# Designing a minibinder against a Methylobacterium protein

The target is a haemolysin-type calcium binding-related domain-containing protein from an unclassified Methylobacterium.

Target sequence: MKGGSGDDVIYGNQGDDVLFADQGVDRLFGGEGNDILIAGDGLSKMEGGRGLDLYKISNFTGTGNIFIKDIGEEDAIVFESTSIENIEYISDGYDMIFYDKADFEDNGVFDRAVRVENFLLNADYRIELIGDISGAYYSTDSII

Starting binder sequence: QSLADRAQAILDVYEEEEADDIFSEPFVRFLRNLARRMSNSKRRREYRRRMKAAVRRARERRAQ

Structure prediction before any mutation:
């Protein structure tokens, strides 16, 4: 088969889109419109673009961090496999890093983290809502 | 608000298209909770049309 560089990219361009990072997809770009970006294993970057965008994280297992660069208002990340009390966060400069404290293992299995770039820099880069496994949602106002 | 209108439109498409292959149960629950706020029916109808097209394209992409 062809050599995998891990550079596969999906662009939504204009219009509302649902983008899946199936096997081999490294990056998702929603473009304009109200997009739903669904992370898979191996995904390294998601950027919703303009519009009302939703980011869906199936789990924190896999390799490497996922970078989210969000632009706009009323955007949300749904961590569909993790309860809110297990979703921890820490700042790194202007970035906010989310991770599941329950997924770390001492046997060398990598856990993933989700880094939202410039989350603290200004409101345009902020994710406003966090969803968890129960379907509940929470405002990020309390962590700013 | 517009987010609630969008959430309801996604739910409408989820039910109409039986889109269990696209949307997970936790995500659907999130949308239901978000959509409980009052919504503008004209905006919801437009979002529904757009999301139905988006789901169709997603299915086609995954089917190759």
């Amino acid at each position: 088969m062809k050599g995998g560089s891990g550079d596969d990219v999906i662009y939504g361009n204009q219009g509302d889109d649902v983008l899946f990072a199936d096997q081999g997809v490294d990056r998702l770009f929603g473009g304009e419109g109200n997009d739903i970006l669904i992370a898979g294993d191996g995904l390294s970057k998601m950027e919703g673009g303009r519009g009302l965008d939703l980011y869906k994280i199936s789990n924190f297992t896999g390799t490497g961090n996922i970078f989210i660069k969000d632009i706009g208002e009323e955007d949300a990340i749904v961590f569909e496999s993790t309860s809110i009390e297990n979703i921890e966060y820490i700042s790194d400069g202007y970035d906010m890093i989310f991770y599941d404290k329950a997924d770390f293992e001492d046997n060398g299995v990598f856990d993933r983290a989700v880094r939202v770039e410039n989350f603290l820099l200004n409101a345009d880069y902020r994710i406003e809502l966090i969803g968890d496994i129960s379907g509940a949602y929470y405002s990020t106002d309390s962590i700013i | 608000q517009s987010l609630a209108d969008r959430a309801q439109a996604i739910l409408d498409v989820y039910e109409e298209e039986e889109a269990d292959d696209i949307f997970s149960e936790p995500f659907v629950r999130f949308l239901r909770n978000l959509a409980r706020r009052m919504s503008n029916s004209k905006r919801r109808r437009e979002y529904r049309r757009r999301m139905k097209a988006a789901v169709r394209r997603a299915r086609e992409r995954r089917a190759q």

All structures and outcomes below are computed predictions, and none has been checked by experiment.

## 1. A7→M

With A7→M, predicted affinity is lower, and the parent sequence is kept. Binder A7, in helix 1, has no lasting contact with the target. The methionine candidate cannot be placed reliably on the target, so contacts do not explain the loss.

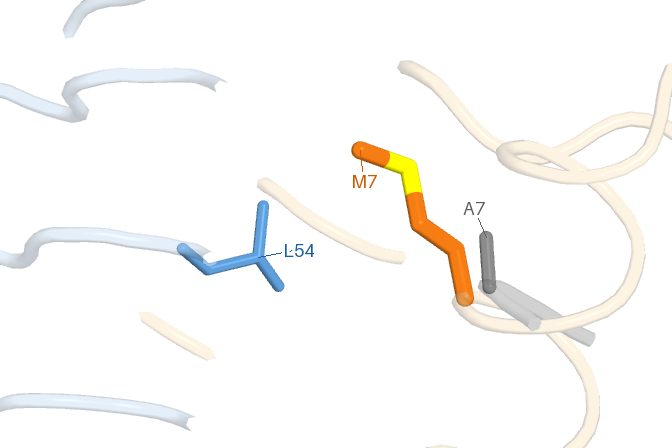
A7→M near target L54, with the old side chain in gray, the new one in orange and the target in blue. The close-ups each come from a single predicted structure, whose polar contacts are dashed; the description keeps to bonds found in a majority of the models.

## 2. F30→I + R61→F

F30→I + R61→F is predicted to be severely damaging and is dropped. In the parent, F30 in helix 2 lies against target V78, G131, G135 and Y137, while R61 in helix 3 rests on target I10. The candidate has no dependable binding orientation. Isoleucine may cover the glycine-rich strand surface less well than a flat ring, but either replacement could be responsible.

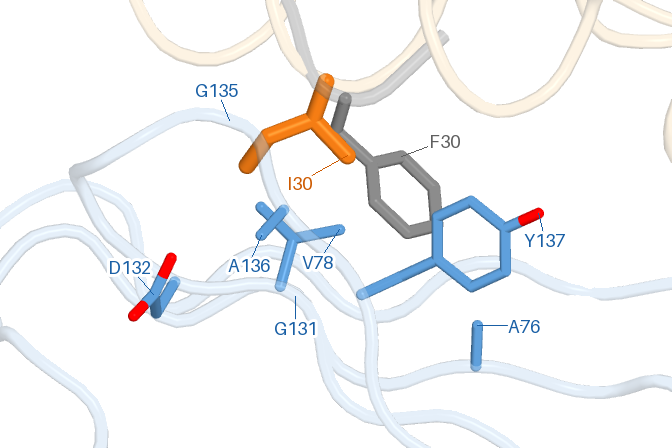
F30→I among target V78, G131, G135 and Y137.

## 3. P26→S

P26→S is predicted to be tolerated, with no clear gain, so proline stays. Binder P26, early in helix 2, touches target E80 and I133. Serine adds a hydrogen bond to E80 but gives up I133, and binder F23 picks up target V18. These gains and the lost nonpolar contact may roughly cancel.

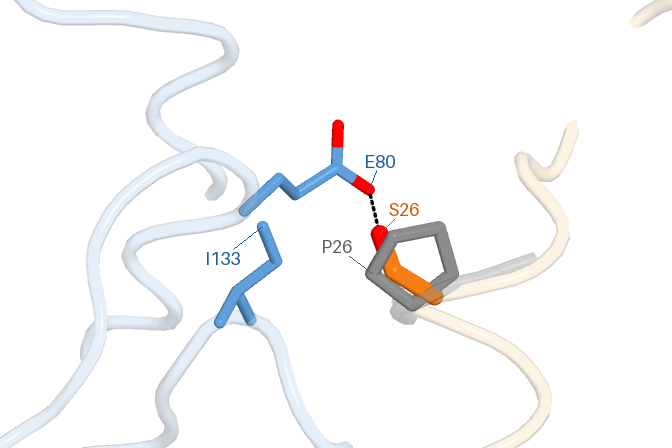
P26→S beside target E80 and I133.

## 4. A54→L

A54→L underperforms badly in silico and is discarded. Binder A54, in helix 3, sits against target D17, and with leucine no credible complex emerges. A likely reading is that the helix approaches the target too closely here to accommodate much more than a methyl group.

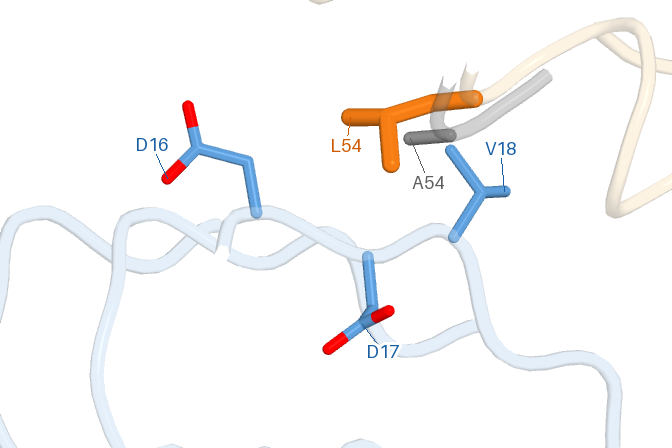
A54→L facing target D16, D17 and V18.

## 5. R6→F

Predicted affinity is higher with R6→F, and this candidate becomes the parent sequence. Binder R6, in helix 1, lies along target N34, L52 and L54 and donates hydrogen bonds to the backbones of N34, D35 and L52. Phenylalanine forfeits those bonds but keeps the packing, and binder Y47 now meets target L52 too.

The two target leucines probably suit an aromatic ring better than a charged group. Partly burying arginine carries a desolvation cost that its hydrogen bonds do not always repay.

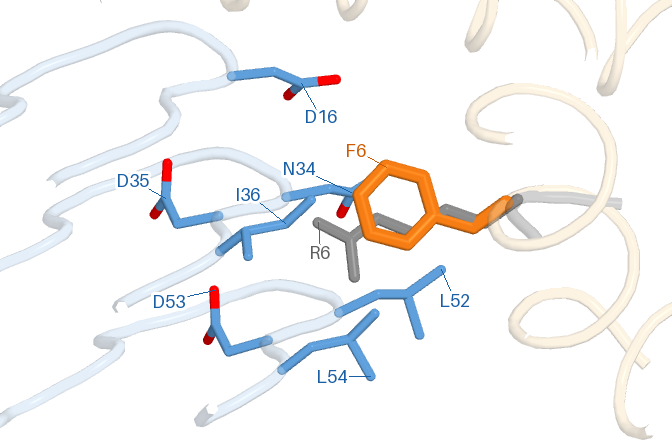
R6→F with target N34, D35, L52 and L54.

## 6. Y47→I + R50→A

For Y47→I + R50→A, predicted affinity is much lower, and neither replacement is kept. In helix 3, binder Y47 contacts target L52, while R50 forms a salt bridge with target D16. Isoleucine leaves L52 and only grazes D16, and alanine touches D16 without pairing with its charge. Binder M51 also loses target V18. Shortening both side chains may unseat the helix, though their shares of the loss cannot be separated.

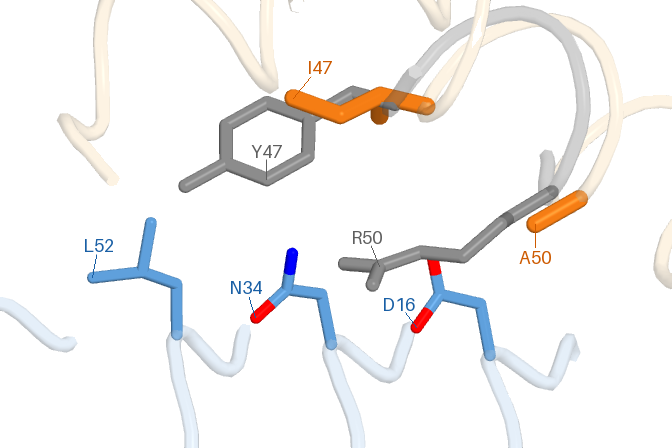
Y47→I + R50→A near target D16, N34 and L52.

## 7. S24→D + V55→K

S24→D + V55→K underperforms in silico, leaving the parent unchanged. Binder S24, in the loop before helix 2, hydrogen-bonds to target E80. Aspartate gains a salt bridge with target K56 but puts a negative charge next to E80, where repulsion may outweigh that gain. Binder position 55 only brushes target V18 with either residue, although the lysine cannot be cleared of blame. Binder R61 also loses target I10.

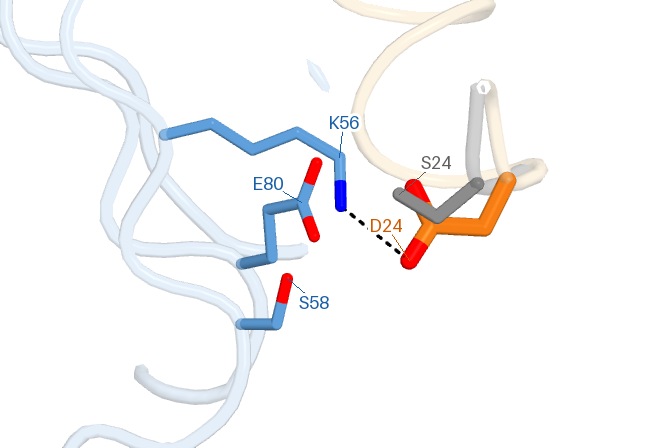
S24→D beside target K56, S58 and E80.

## 8. L3→P + I22→D + R61→M

The combination L3→P + I22→D + R61→M is predicted to be highly damaging and is rejected. In helix 1, proline touches target L52 and E74 but, lacking an amide hydrogen, loses the backbone hydrogen bond from binder L3 to E74. In the loop, aspartate puts a charge against target F20, where binder I22 offers a nonpolar partner. At binder position 61, methionine leaves target I10 and scarcely reaches target M1. Any of these could contribute, and new contacts elsewhere, such as binder A58 with target F20, do not compensate.

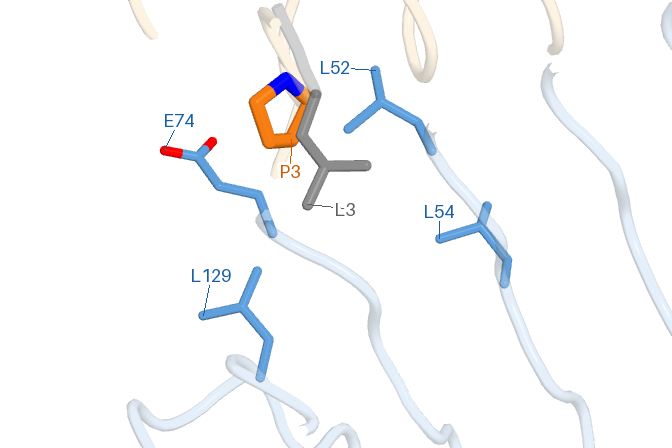
L3→P with target L52, L54, E74 and L129.

## 9. R62→V

R62→V lowers predicted affinity, so arginine is retained. Near the end of helix 3, binder R62 leans on target F20 and forms a salt bridge with target D22. Valine preserves only the F20 contact, which suggests that arginine's charge and reach are useful at this edge of the interface.

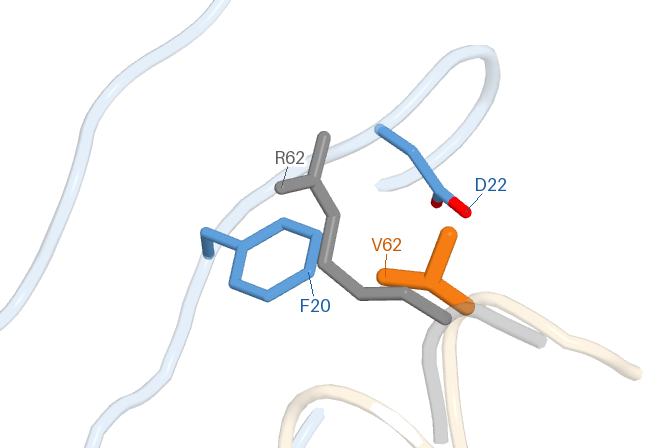
R62→V next to target F20 and D22.

## 10. F27→L + R50→Q + R62→K

In silico, F27→L + R50→Q + R62→K underperforms the parent sequence and is set aside. Binder F27, in helix 2, spans target I36, L54, K56 and V78, whereas leucine reaches only K56. Binder Q50 and K62 stay against target D16 and F20, respectively, but the salt bridges to target D16 and D22 disappear. Poorer coverage of the hydrophobic strand residues is a plausible cause, though this candidate does not isolate it.

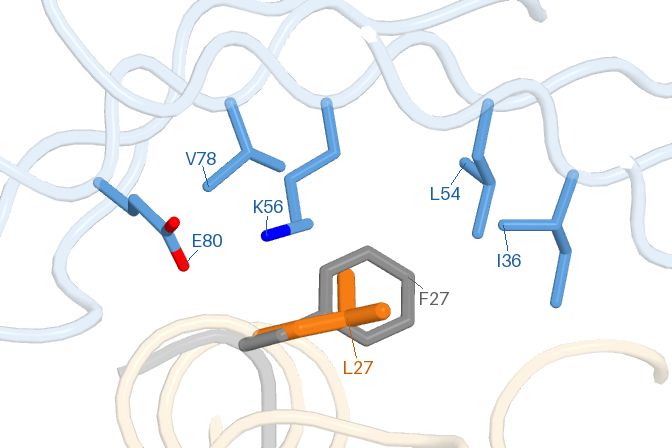
F27→L over target I36, L54, K56 and V78.

## 11. F27→Y + V55→F

Predicted affinity is far lower for F27→Y + V55→F, which is not carried forward. Tyrosine keeps target K56 and V78 but loses I36 and L54, perhaps because its hydroxyl is poorly suited to those nonpolar neighbors. In helix 3, the new F55 settles on target V18 while binder M51 loses it, so the larger residue may simply displace an existing contact. Either change could account for the result.

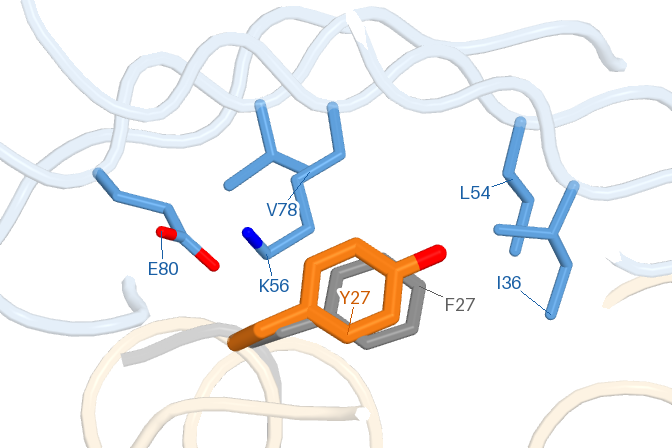
F27→Y with target I36, L54, K56 and V78.

## 12. F30→L + R57→K

F30→L + R57→K is predicted to be damaging, and the parent stands. Leucine retains the packing partners of binder F30 and adds a backbone hydrogen bond to target Y137. In helix 3, lysine keeps the salt bridge of binder R57 with target D17 but not its hydrogen bond to the D16 backbone.

Elsewhere, binder R29 loses its bonds to the backbones of target I133 and S134, and binder L3 loses its packing against target E74. Small losses across the interface may add up, even when both replacements look conservative.

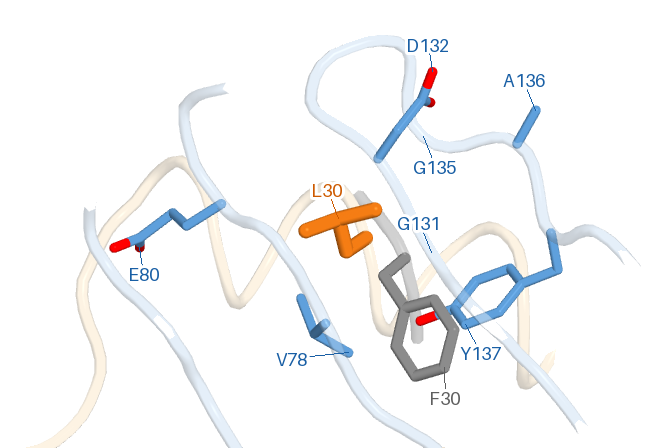
F30→L among target V78, G131, G135 and Y137.

## 13. A7→M + L34→Y + S41→P

A7→M + L34→Y + S41→P outperforms the parent in silico, and all three replacements are adopted. In helix 2, binder L34 touches only target Y137, while tyrosine extends to L129 as well. Binder M7 lightly brushes target L54 and L129, and position 41, at the start of helix 3, has no lasting target contact before or after. Binder L3, P26 and F30 gain target L52, I133 and L129, respectively.

Broader hydrophobic coverage around target L129 may explain the gain, but no single replacement can claim it. Since A7→M alone is predicted to be damaging in the starting sequence, its effect here either depends on its neighbors or is outweighed by the other changes.

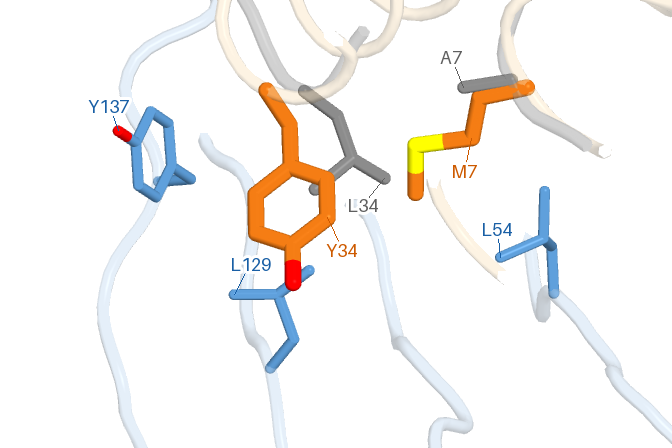
A7→M + L34→Y near target L54, L129 and Y137.

## 14. S2→P + M38→S

S2→P + M38→S is predicted to be advantageous and gives the new parent sequence. Binder S2 skims target L52 and E74, and proline skims only L52. Neither residue at binder loop position 38 engages the target steadily. Binder R37 gains a hydrogen bond to target Y137, while binder R61 loses target I10.

The replaced residues' own contacts do not explain the improvement. It may be indirect, as proline often suits the start of a helix and serine a solvent-exposed loop.

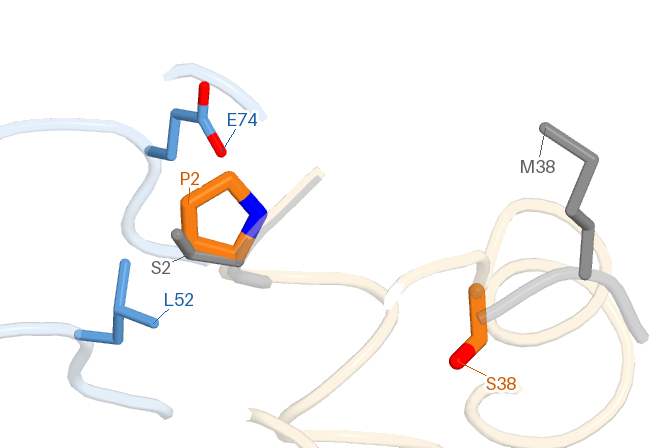
S2→P + M38→S, shown with target L52 and E74.

## 15. R50→K

With R50→K, predicted affinity is essentially unchanged, and arginine stays. Lysine still lies against target D16 but forms no salt bridge, and binder L3 loses target L52. This salt bridge therefore appears to be worth little, which hints that the losses in candidates 6 and 10 have other causes.

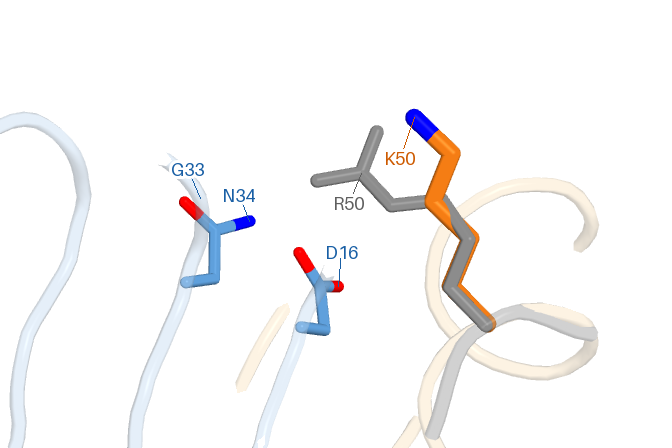
R50→K beside target D16, G33 and N34.

## 16. F27→Y + R29→M

F27→Y + R29→M underperforms by a wide margin in silico and is dropped. In the parent, F27 covers target I36, L54, K56 and V78, while R29 in helix 2 bonds to the backbone of target I133 and touches S134. The candidate's placement is too uncertain to read new contacts. Methionine's side chain cannot donate that hydrogen bond, and tyrosine at binder position 27 again accompanies a large loss, but neither is tested alone.

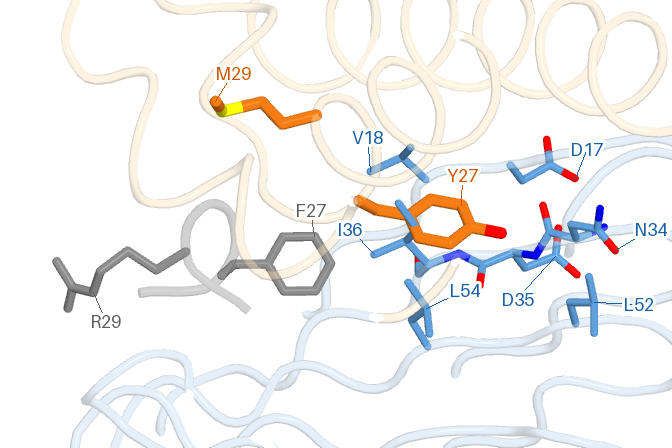
F27→Y + R29→M superimposed on the parent's pose, with target V18, I36, L52 and L54 among the residues drawn.

## 17. A54→M

A54→M is predicted to be strongly damaging, so alanine remains. Binder A54 touches target D16 and D17, and methionine extends to V18 and I36 as well. However, binder M51 loses target I36 and binder A58 loses target V18. Together with A54→L, this suggests that bulk here disturbs the seating of helix 3. A residue can gain contacts at the expense of the interface around it.

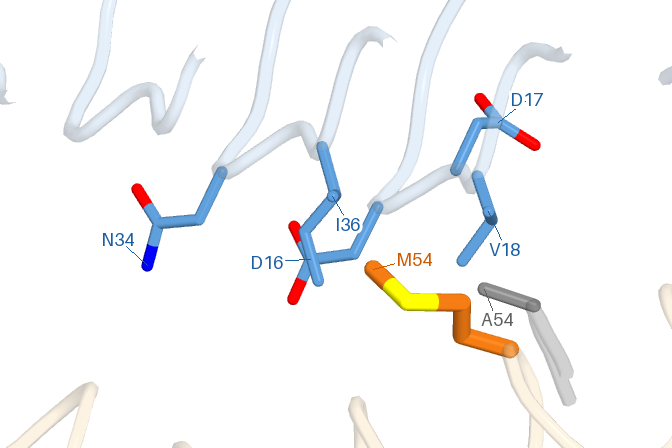
A54→M facing target D16, D17, V18 and I36.

## The resulting design

Candidate 14 is the best overall, carrying S2→P + R6→F + A7→M + L34→Y + M38→S + S41→P. Its predicted affinity is far higher than that of the starting binder, and its interface is modelled with confidence.

Final sequence: QPLADFMQAILDVYEEEEADDIFSEPFVRFLRNYARRSSNPKRRREYRRRMKAAVRRARERRAQ

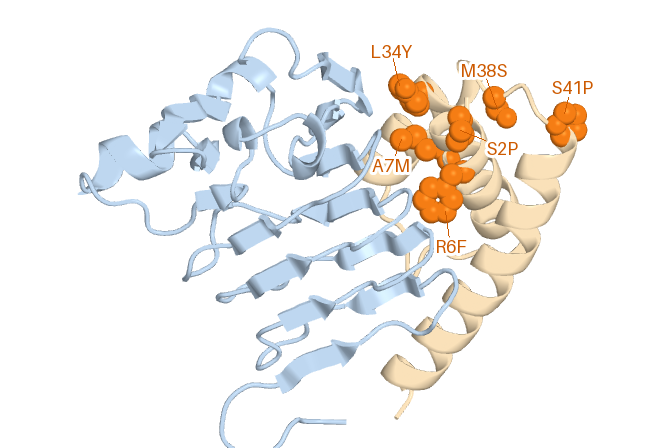
The whole final complex, with the target in pale blue, the binder in pale orange and side chains that differ from the start as orange spheres.

## What this target wants from a binder

The predictions favor aromatic coverage of the target's hydrophobic surface: binder F6 on target L52 and L54, F27 on target I36, L54 and V78, and F30 and Y34 around target L129 and Y137. Only F6 is supported by a single replacement, with the others inferred from combinations. Nonpolar binder residues I22, F23 and M51 extend this face across target F20, I36 and V18. At binder position 54, the small alanine is strongly preferred to either bulkier residue tried.

Around the rim, the predictions favor keeping polar partners: binder S24 for target E80, R29 for the target I133 backbone and R57 for target D16 and D17. Binder position 62 does better with arginine than valine, although its salt bridge is absent from the final model. Position 50 accepts arginine or lysine, and position 26 proline or serine.

The clearest predicted liability is bulk at binder position 54. The combined replacements also argue against leucine or tyrosine at 27, aliphatic residues at 30, shortening Y47, and acidic side chains facing target F20 or E80.